Fitting an antibody Fv to a patchwork of charged and nonpolar surface

This site mixes acidic and basic side chains with small nonpolar patches, so a binder has to present charges of both signs in the proper places while covering the hydrocarbon between them. The target is a bacterial protein, annotated as a large polyvalent protein associated domain-containing protein. Every structure and effect here came from computing and comparing predicted complexes, and none was measured.

Target sequence: MKDERGLYYHPFPQNTHVRMYVRETGEGTCFRLWNSDDPNLWEEHGWVSYDAIRQASAMYKGEGFNPNEAYDIEVARELLRKTS

Starting Fv: VH: QVQLVQSGAEVKKPGSSVKVSCKASGGSYAFYKYEISWVRQAPGQGLEWMGGIYLFYGFINYAQKFQGRVTITADESTSTAYMELSSLRSEDTAVYYCARQSPTYGLEVWGQGTTVTVSS VL: DIQMTQSPSSVSTSVGDRVTITCRASQDIEFNLAWYQQKPGKAPKLLIYDADDLESGVPSRFSGSGSGTDFTLTISTLQPEDFATYYCQQDYDYPTTFGGGTKVDIK

Numbering runs sequentially along each chain and follows no antibody scheme. At the start, heavy CDR-H1 met target D72 and E74, CDR-H2 covered the target loop at P13 and Q14, and CDR-H3 lay along the target helix from V75 to K82. The light chain surrounded the target's N-terminus and paired carboxylates with target K2, R19 and K82. This Fv was the first working design, meaning the best so far, on which each new set of changes was made.

For the design carrying heavy T104R and light N32W, predicted association was strongly disfavored relative to the working design. Heavy T104 in CDR-H3 had made a backbone hydrogen bond with target M1 and rested against target L79 and K82, while light N32 in CDR-L1 grazed target M1 and Y8. No reliable binding arrangement emerged afterward. Two much bigger side chains may have crowded this spot, and both were dropped.

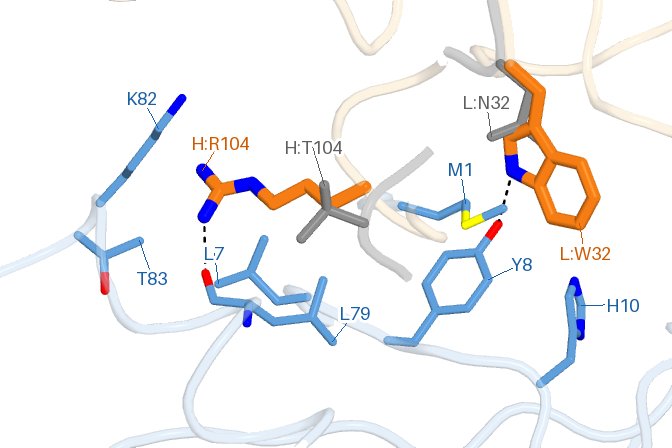
Heavy T104R and light N32W near target M1, Y8, L79 and K82, with old side chains gray, new ones orange and target residues blue. Only one of the repeated predictions is pictured each time, with dashes for its possible hydrogen bonds; a bond that most other predictions lack is treated as absent in the text.

Heavy Y57R with heavy S102D moved predicted binding downward. In CDR-H2, the tyrosine had covered target P13, whereas the arginine lay against target F12 and F65. Heavy S102 in CDR-H3 had brushed target K82, and the aspartate found no lasting partner. Rings pack well on proline, so losing one was a plausible cost, though the two changes were not separated.

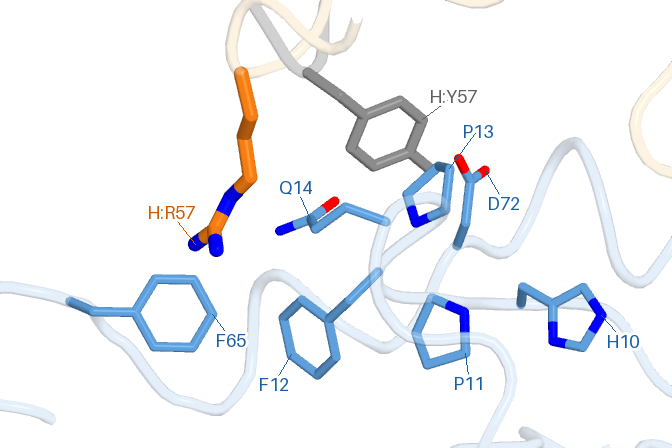
Heavy Y57R beside target F12, P13 and F65.

Heavy Y29F, heavy K33R and light F31Y together made no real difference to predicted complex formation. In CDR-H1, removing the hydroxyl at position 29 loosened contact with target E74, while arginine 33 kept the salt bridge to target D72 and added one to E74. The light-chain ring stayed on target K2 and D3. Small gains and losses may have cancelled, and the starting Fv remained the working design.

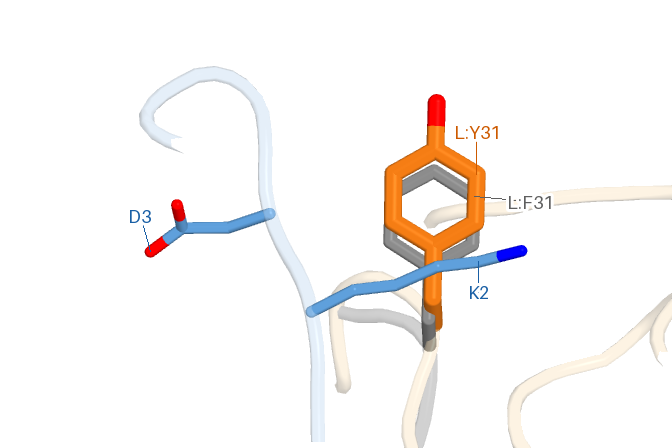
Light F31Y next to target K2 and D3.

The modelled interface with heavy Y57E and light Y92S came out worse than that of the working design. The glutamate gave up target P13 and only skimmed Q14, and the serine in CDR-L3 lost a faint contact with target R19. Heavy F59 also came off target P13, and heavy Y29 off target E74. Once again, a flexible charged side chain seemed a poor substitute for a ring at heavy 57.

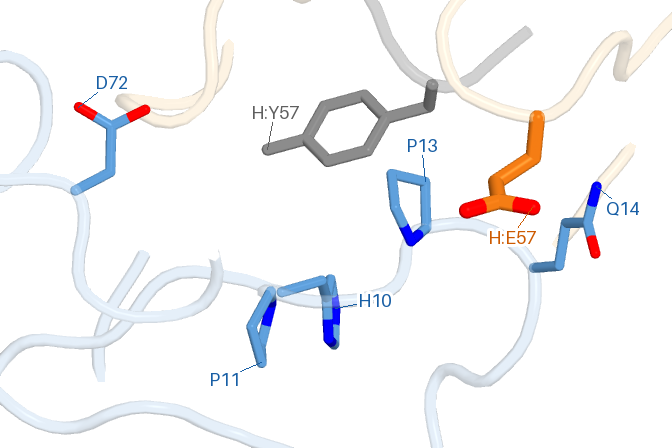
Heavy Y57E near target P13 and Q14.

Against the working design, heavy P103K with heavy E108G was predicted to leave a much poorer binder. Within CDR-H3, the proline had sat on target V75 and E78, and the glutamate had paired with target K82, despite lying near the like charge of target E78. The new complex could not be placed with confidence. Putting a charge at a packing position and deleting a salt bridge could each have contributed.

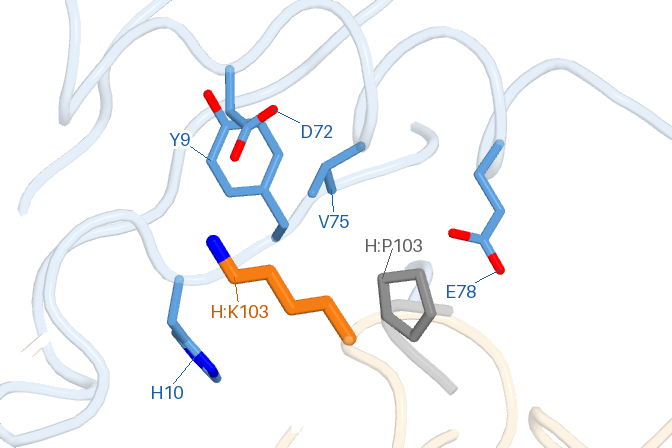
Heavy P103K with target D72, V75 and E78.

With heavy Y57H and heavy P103V, predicted binding improved. Histidine kept a ring on target P13, and valine shifted the CDR-H3 contact from target V75 and E78 to E78 and L79. Heavy Y105 gained a hydrogen bond to the backbone of target H10, although heavy Y29 left target E74. A compact branched residue may have let the loop settle better than proline did, but neither change was tested alone. Both entered the working design.

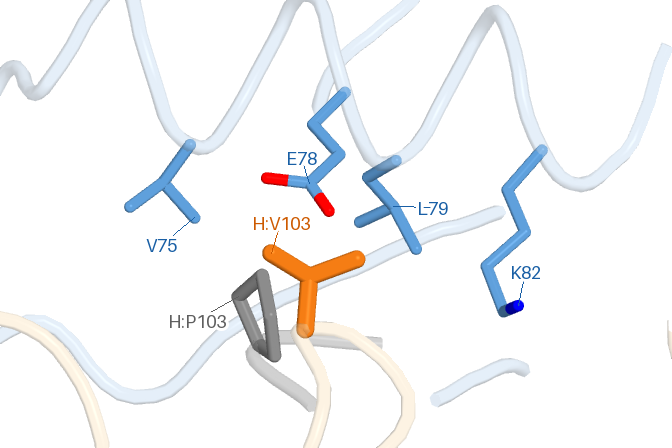
Heavy P103V beside target V75, E78, L79 and K82.

For heavy K33A with light F31V, computed association was heavily disfavored relative to the new working design. The lysine had by now been bridging both target D72 and E74, and the phenylalanine had covered target K2 and D3. No dependable complex was found. Alanine cannot pair with acids and valine offers less surface than a ring, so the design probably lost support on both chains.

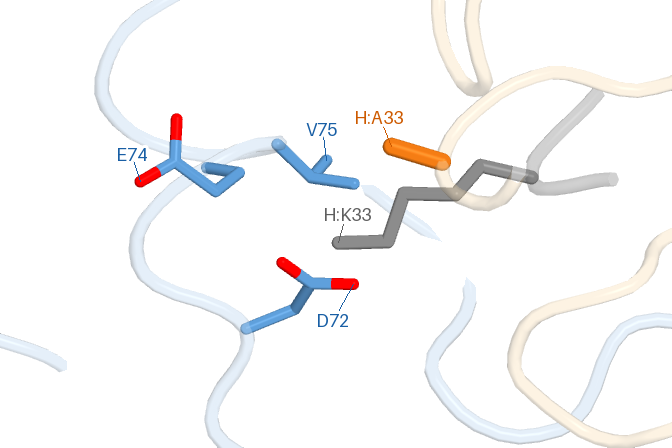
Heavy K33A near target D72, E74 and V75.

Light E30A with light D52L sent predicted binding sharply downward. The CDR-L1 glutamate had formed a salt bridge with target R19, and the CDR-L2 aspartate one with target K2. The resulting arrangement was too uncertain to read. Any relief from removing the glutamate's charge near target D3 was apparently outweighed.

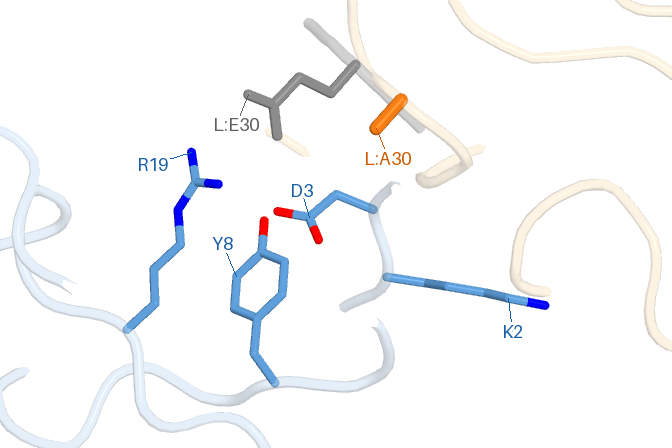
Light E30A among target K2, D3, Y8 and R19.

The expected consequence of heavy N61L and light D52E for complex formation was a large loss. Heavy N61 in CDR-H2 had hydrogen bonded to target Q14, and light D52 had paired with target K2. No trustworthy placement remained. Leucine cannot make that hydrogen bond, and glutamate keeps the charge but carries it farther out, so either change could have been responsible.

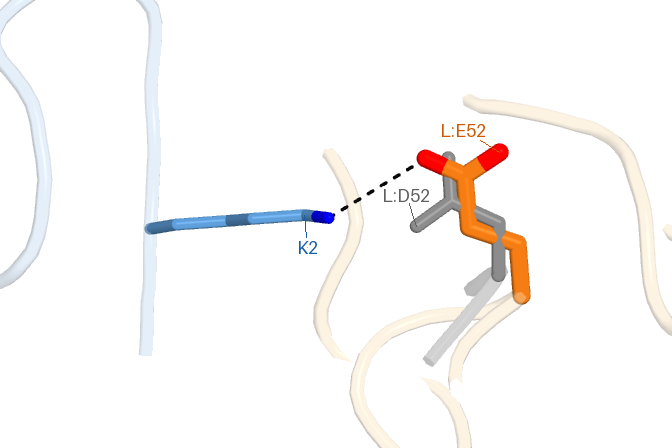
Light D52E beside target K2.

Heavy K33F with light D50E gave a far worse predicted interface than the working design. Phenylalanine removed the positive charge facing target D72 and E74, and glutamate lengthened a CDR-L2 side chain that had fitted against target M1 and K2. The Fv again had no clear position on the target. This fitted a need for a cation at heavy 33, although crowding at the target's N-terminus was also possible.

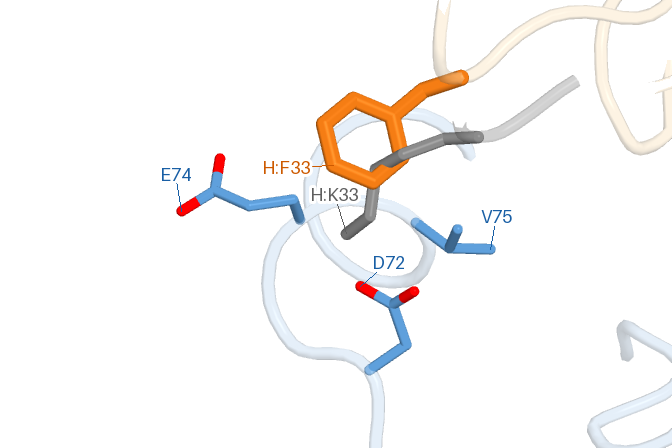
Heavy K33F with target D72, E74 and V75.

Heavy F59M, I60V and V103I were predicted to make the Fv a much poorer binder. In CDR-H2, methionine still covered target P13 and Q14, and position 60 lost only a glancing contact with Q14. Isoleucine 103 lay on target V75 instead of E78 and L79. Heavy T104 picked up target L79, but heavy Y105 lost both its packing and its hydrogen bond with target H10. The extra carbon at 103 may have displaced CDR-H3, though the missing ring at 59 could also have mattered.

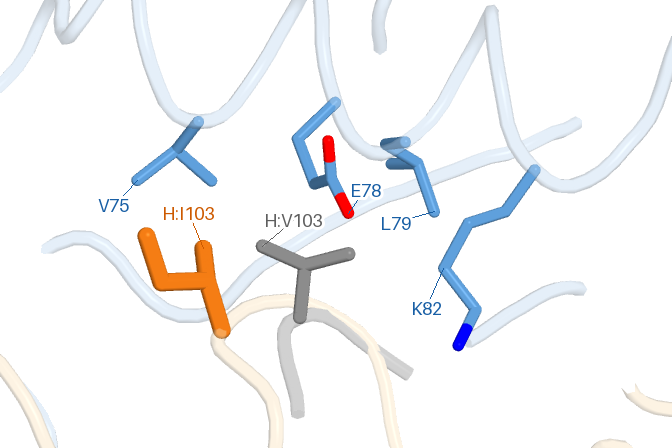
Heavy V103I near target V75, E78 and L79.

With heavy Y54W, heavy T104N and light D53E, predicted binding held steady. Tryptophan in CDR-H2 stayed on target P13, and glutamate in CDR-L2 kept the salt bridge to target K2. Asparagine only grazed target M1 and K82, where threonine had leaned on K82. Hydrogen bonds appeared from heavy Y29 to target E74 and from light D50 to the backbone of target M1, perhaps compensating. These changes were not kept.

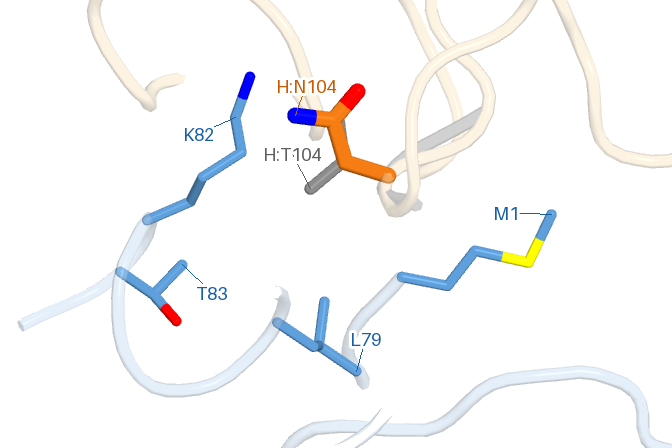
Heavy T104N beside target M1, L79, K82 and T83.

For the design carrying heavy K33R and light D91Y, predicted association was favored over the working design. Arginine gave up the bridge to target E74 but kept the one to D72, and lay against target D72 and V75. In CDR-L3, tyrosine covered target M1, which aspartate had hardly reached, and heavy Y29 returned to target E74. Because K33R had earlier been part of a tie, the ring on methionine is a tempting explanation, but the backgrounds differed. Both changes were carried forward.

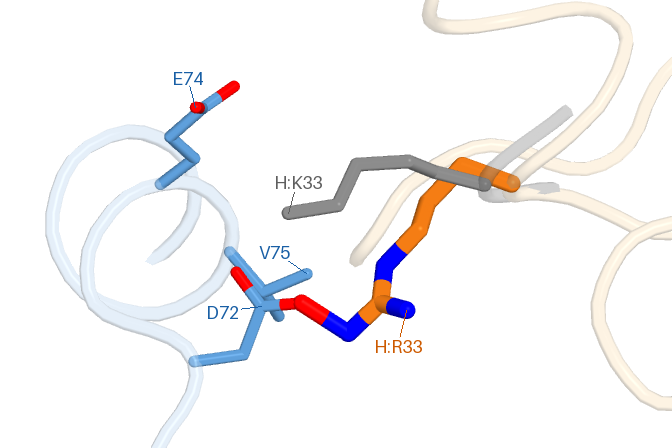
Heavy K33R next to target D72, E74 and V75.

Heavy F59L with light Y91R turned predicted binding steeply downward. Leucine held target Q14 but lost P13, and arginine left target M1 without finding another partner. Heavy T104 and light Y49 both slipped off target K82, while heavy R33 gained contact with target E74. Removing two rings from nonpolar patches probably loosened the wider interface.

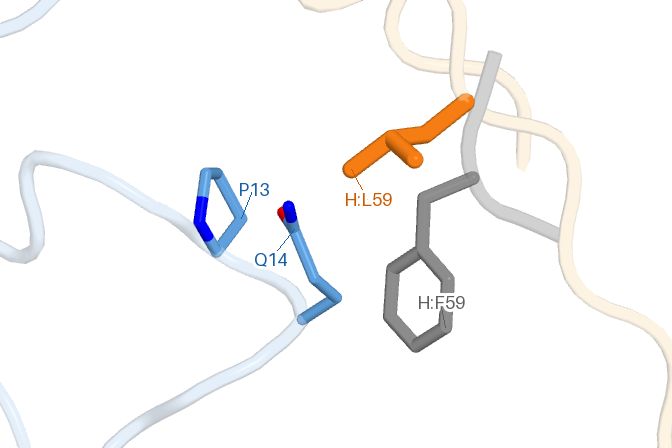
Heavy F59L beside target P13 and Q14.

Heavy Y29G and heavy E108D brought a loss in predicted complex formation. Glycine had no side chain to set against target E74, and aspartate no longer paired with target K82, presumably because it was too short. A new salt bridge between heavy R33 and target E74 apparently did not make up the difference.

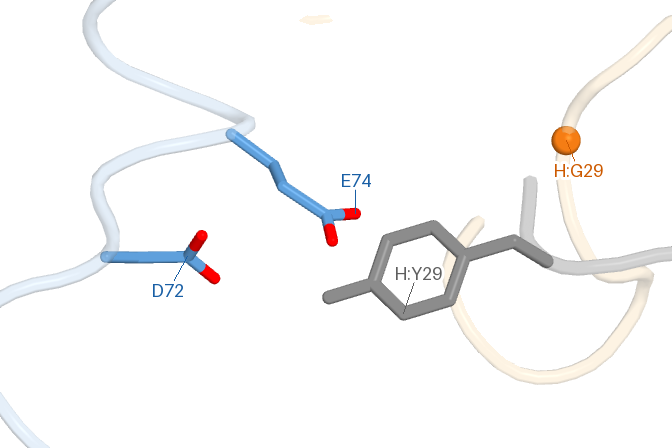
Heavy Y29G near target D72 and E74.

The computed interface for light F31L with light D50N was far worse than that of the working design. Leucine kept target K2 but lost D3. Asparagine also stayed on target K2, but without the aspartate's backbone hydrogen bond to it or its contact with target M1. The grip on the N-terminus seemed to need the broad ring, the negative charge, or both.

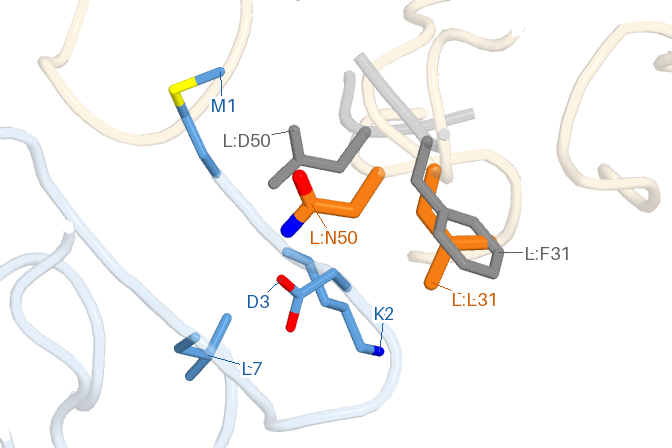
Light D50N and light F31L around target M1, K2 and D3.

Against the working design, heavy F56K, light F31Y and light N32S were predicted to give a better binder. Heavy F56 in CDR-H2 had made no lasting contact, whereas lysine formed a salt bridge with target D72. Light Y31 preserved the ring on target K2 and D3. Light S32 only brushed target M1 and Y8, giving up the asparagine's packing on the first and hydrogen bond to the second, so its contacts do not explain a gain. The new ion pair was the likeliest contributor, though it was not isolated. All three were kept.

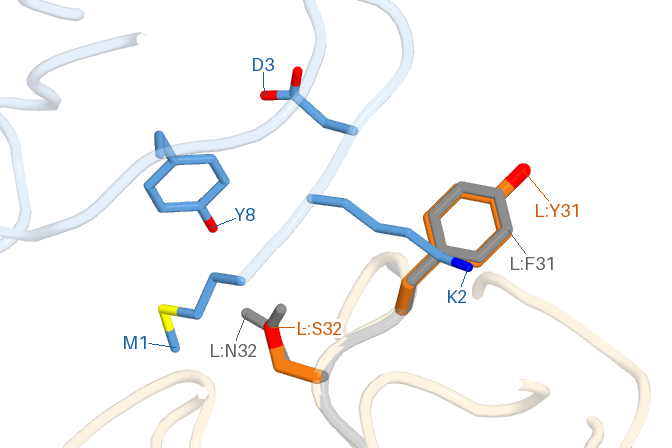
Light F31Y and light N32S with target M1, K2, D3 and Y8.

That design was the best overall, with a confidently modelled interface and far better predicted binding than the starting Fv. It carried heavy K33R, F56K, Y57H and P103V, plus light F31Y, N32S and D91Y.

Final Fv: VH: QVQLVQSGAEVKKPGSSVKVSCKASGGSYAFYRYEISWVRQAPGQGLEWMGGIYLKHGFINYAQKFQGRVTITADESTSTAYMELSSLRSEDTAVYYCARQSVTYGLEVWGQGTTVTVSS VL: DIQMTQSPSSVSTSVGDRVTITCRASQDIEYSLAWYQQKPGKAPKLLIYDADDLESGVPSRFSGSGSGTDFTLTISTLQPEDFATYYCQQYYDYPTTFGGGTKVDIK

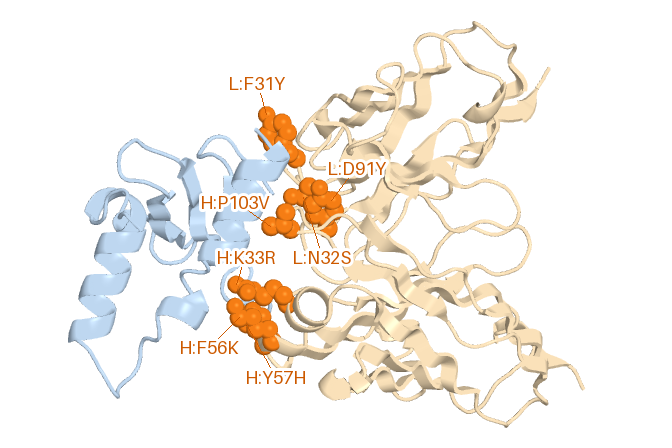
The whole final complex, with the target pale blue, the binder pale orange and side chains that differ from the start as orange spheres.

Since changes always came in groups, the preferences at single positions are inferences. On the heavy chain, the predictions favored cations at 33 and 56 facing target D72, and rings at 54, 57 and 59 around target P13. Along the target helix they favored a ring at heavy 29 on target E74, a compact valine at heavy 103, a small polar residue at heavy 104 and a glutamate at heavy 108 long enough to reach target K82, with heavy Y105 hydrogen bonded to the backbone of target H10.

On the light chain, they favored rings at 31 and 91 over the target's N-terminus and at framework position 49 on target K82. They also favored acids facing the target's bases: light E30 for target R19, light E55 for target K82, and light 50, 52 and 53 around target K2, of which only 53 took glutamate without a predicted loss. The things to avoid were removing those charges, trading contacting rings for aliphatic or charged side chains, and adding bulk or positive charge where CDR-H3 meets the helix.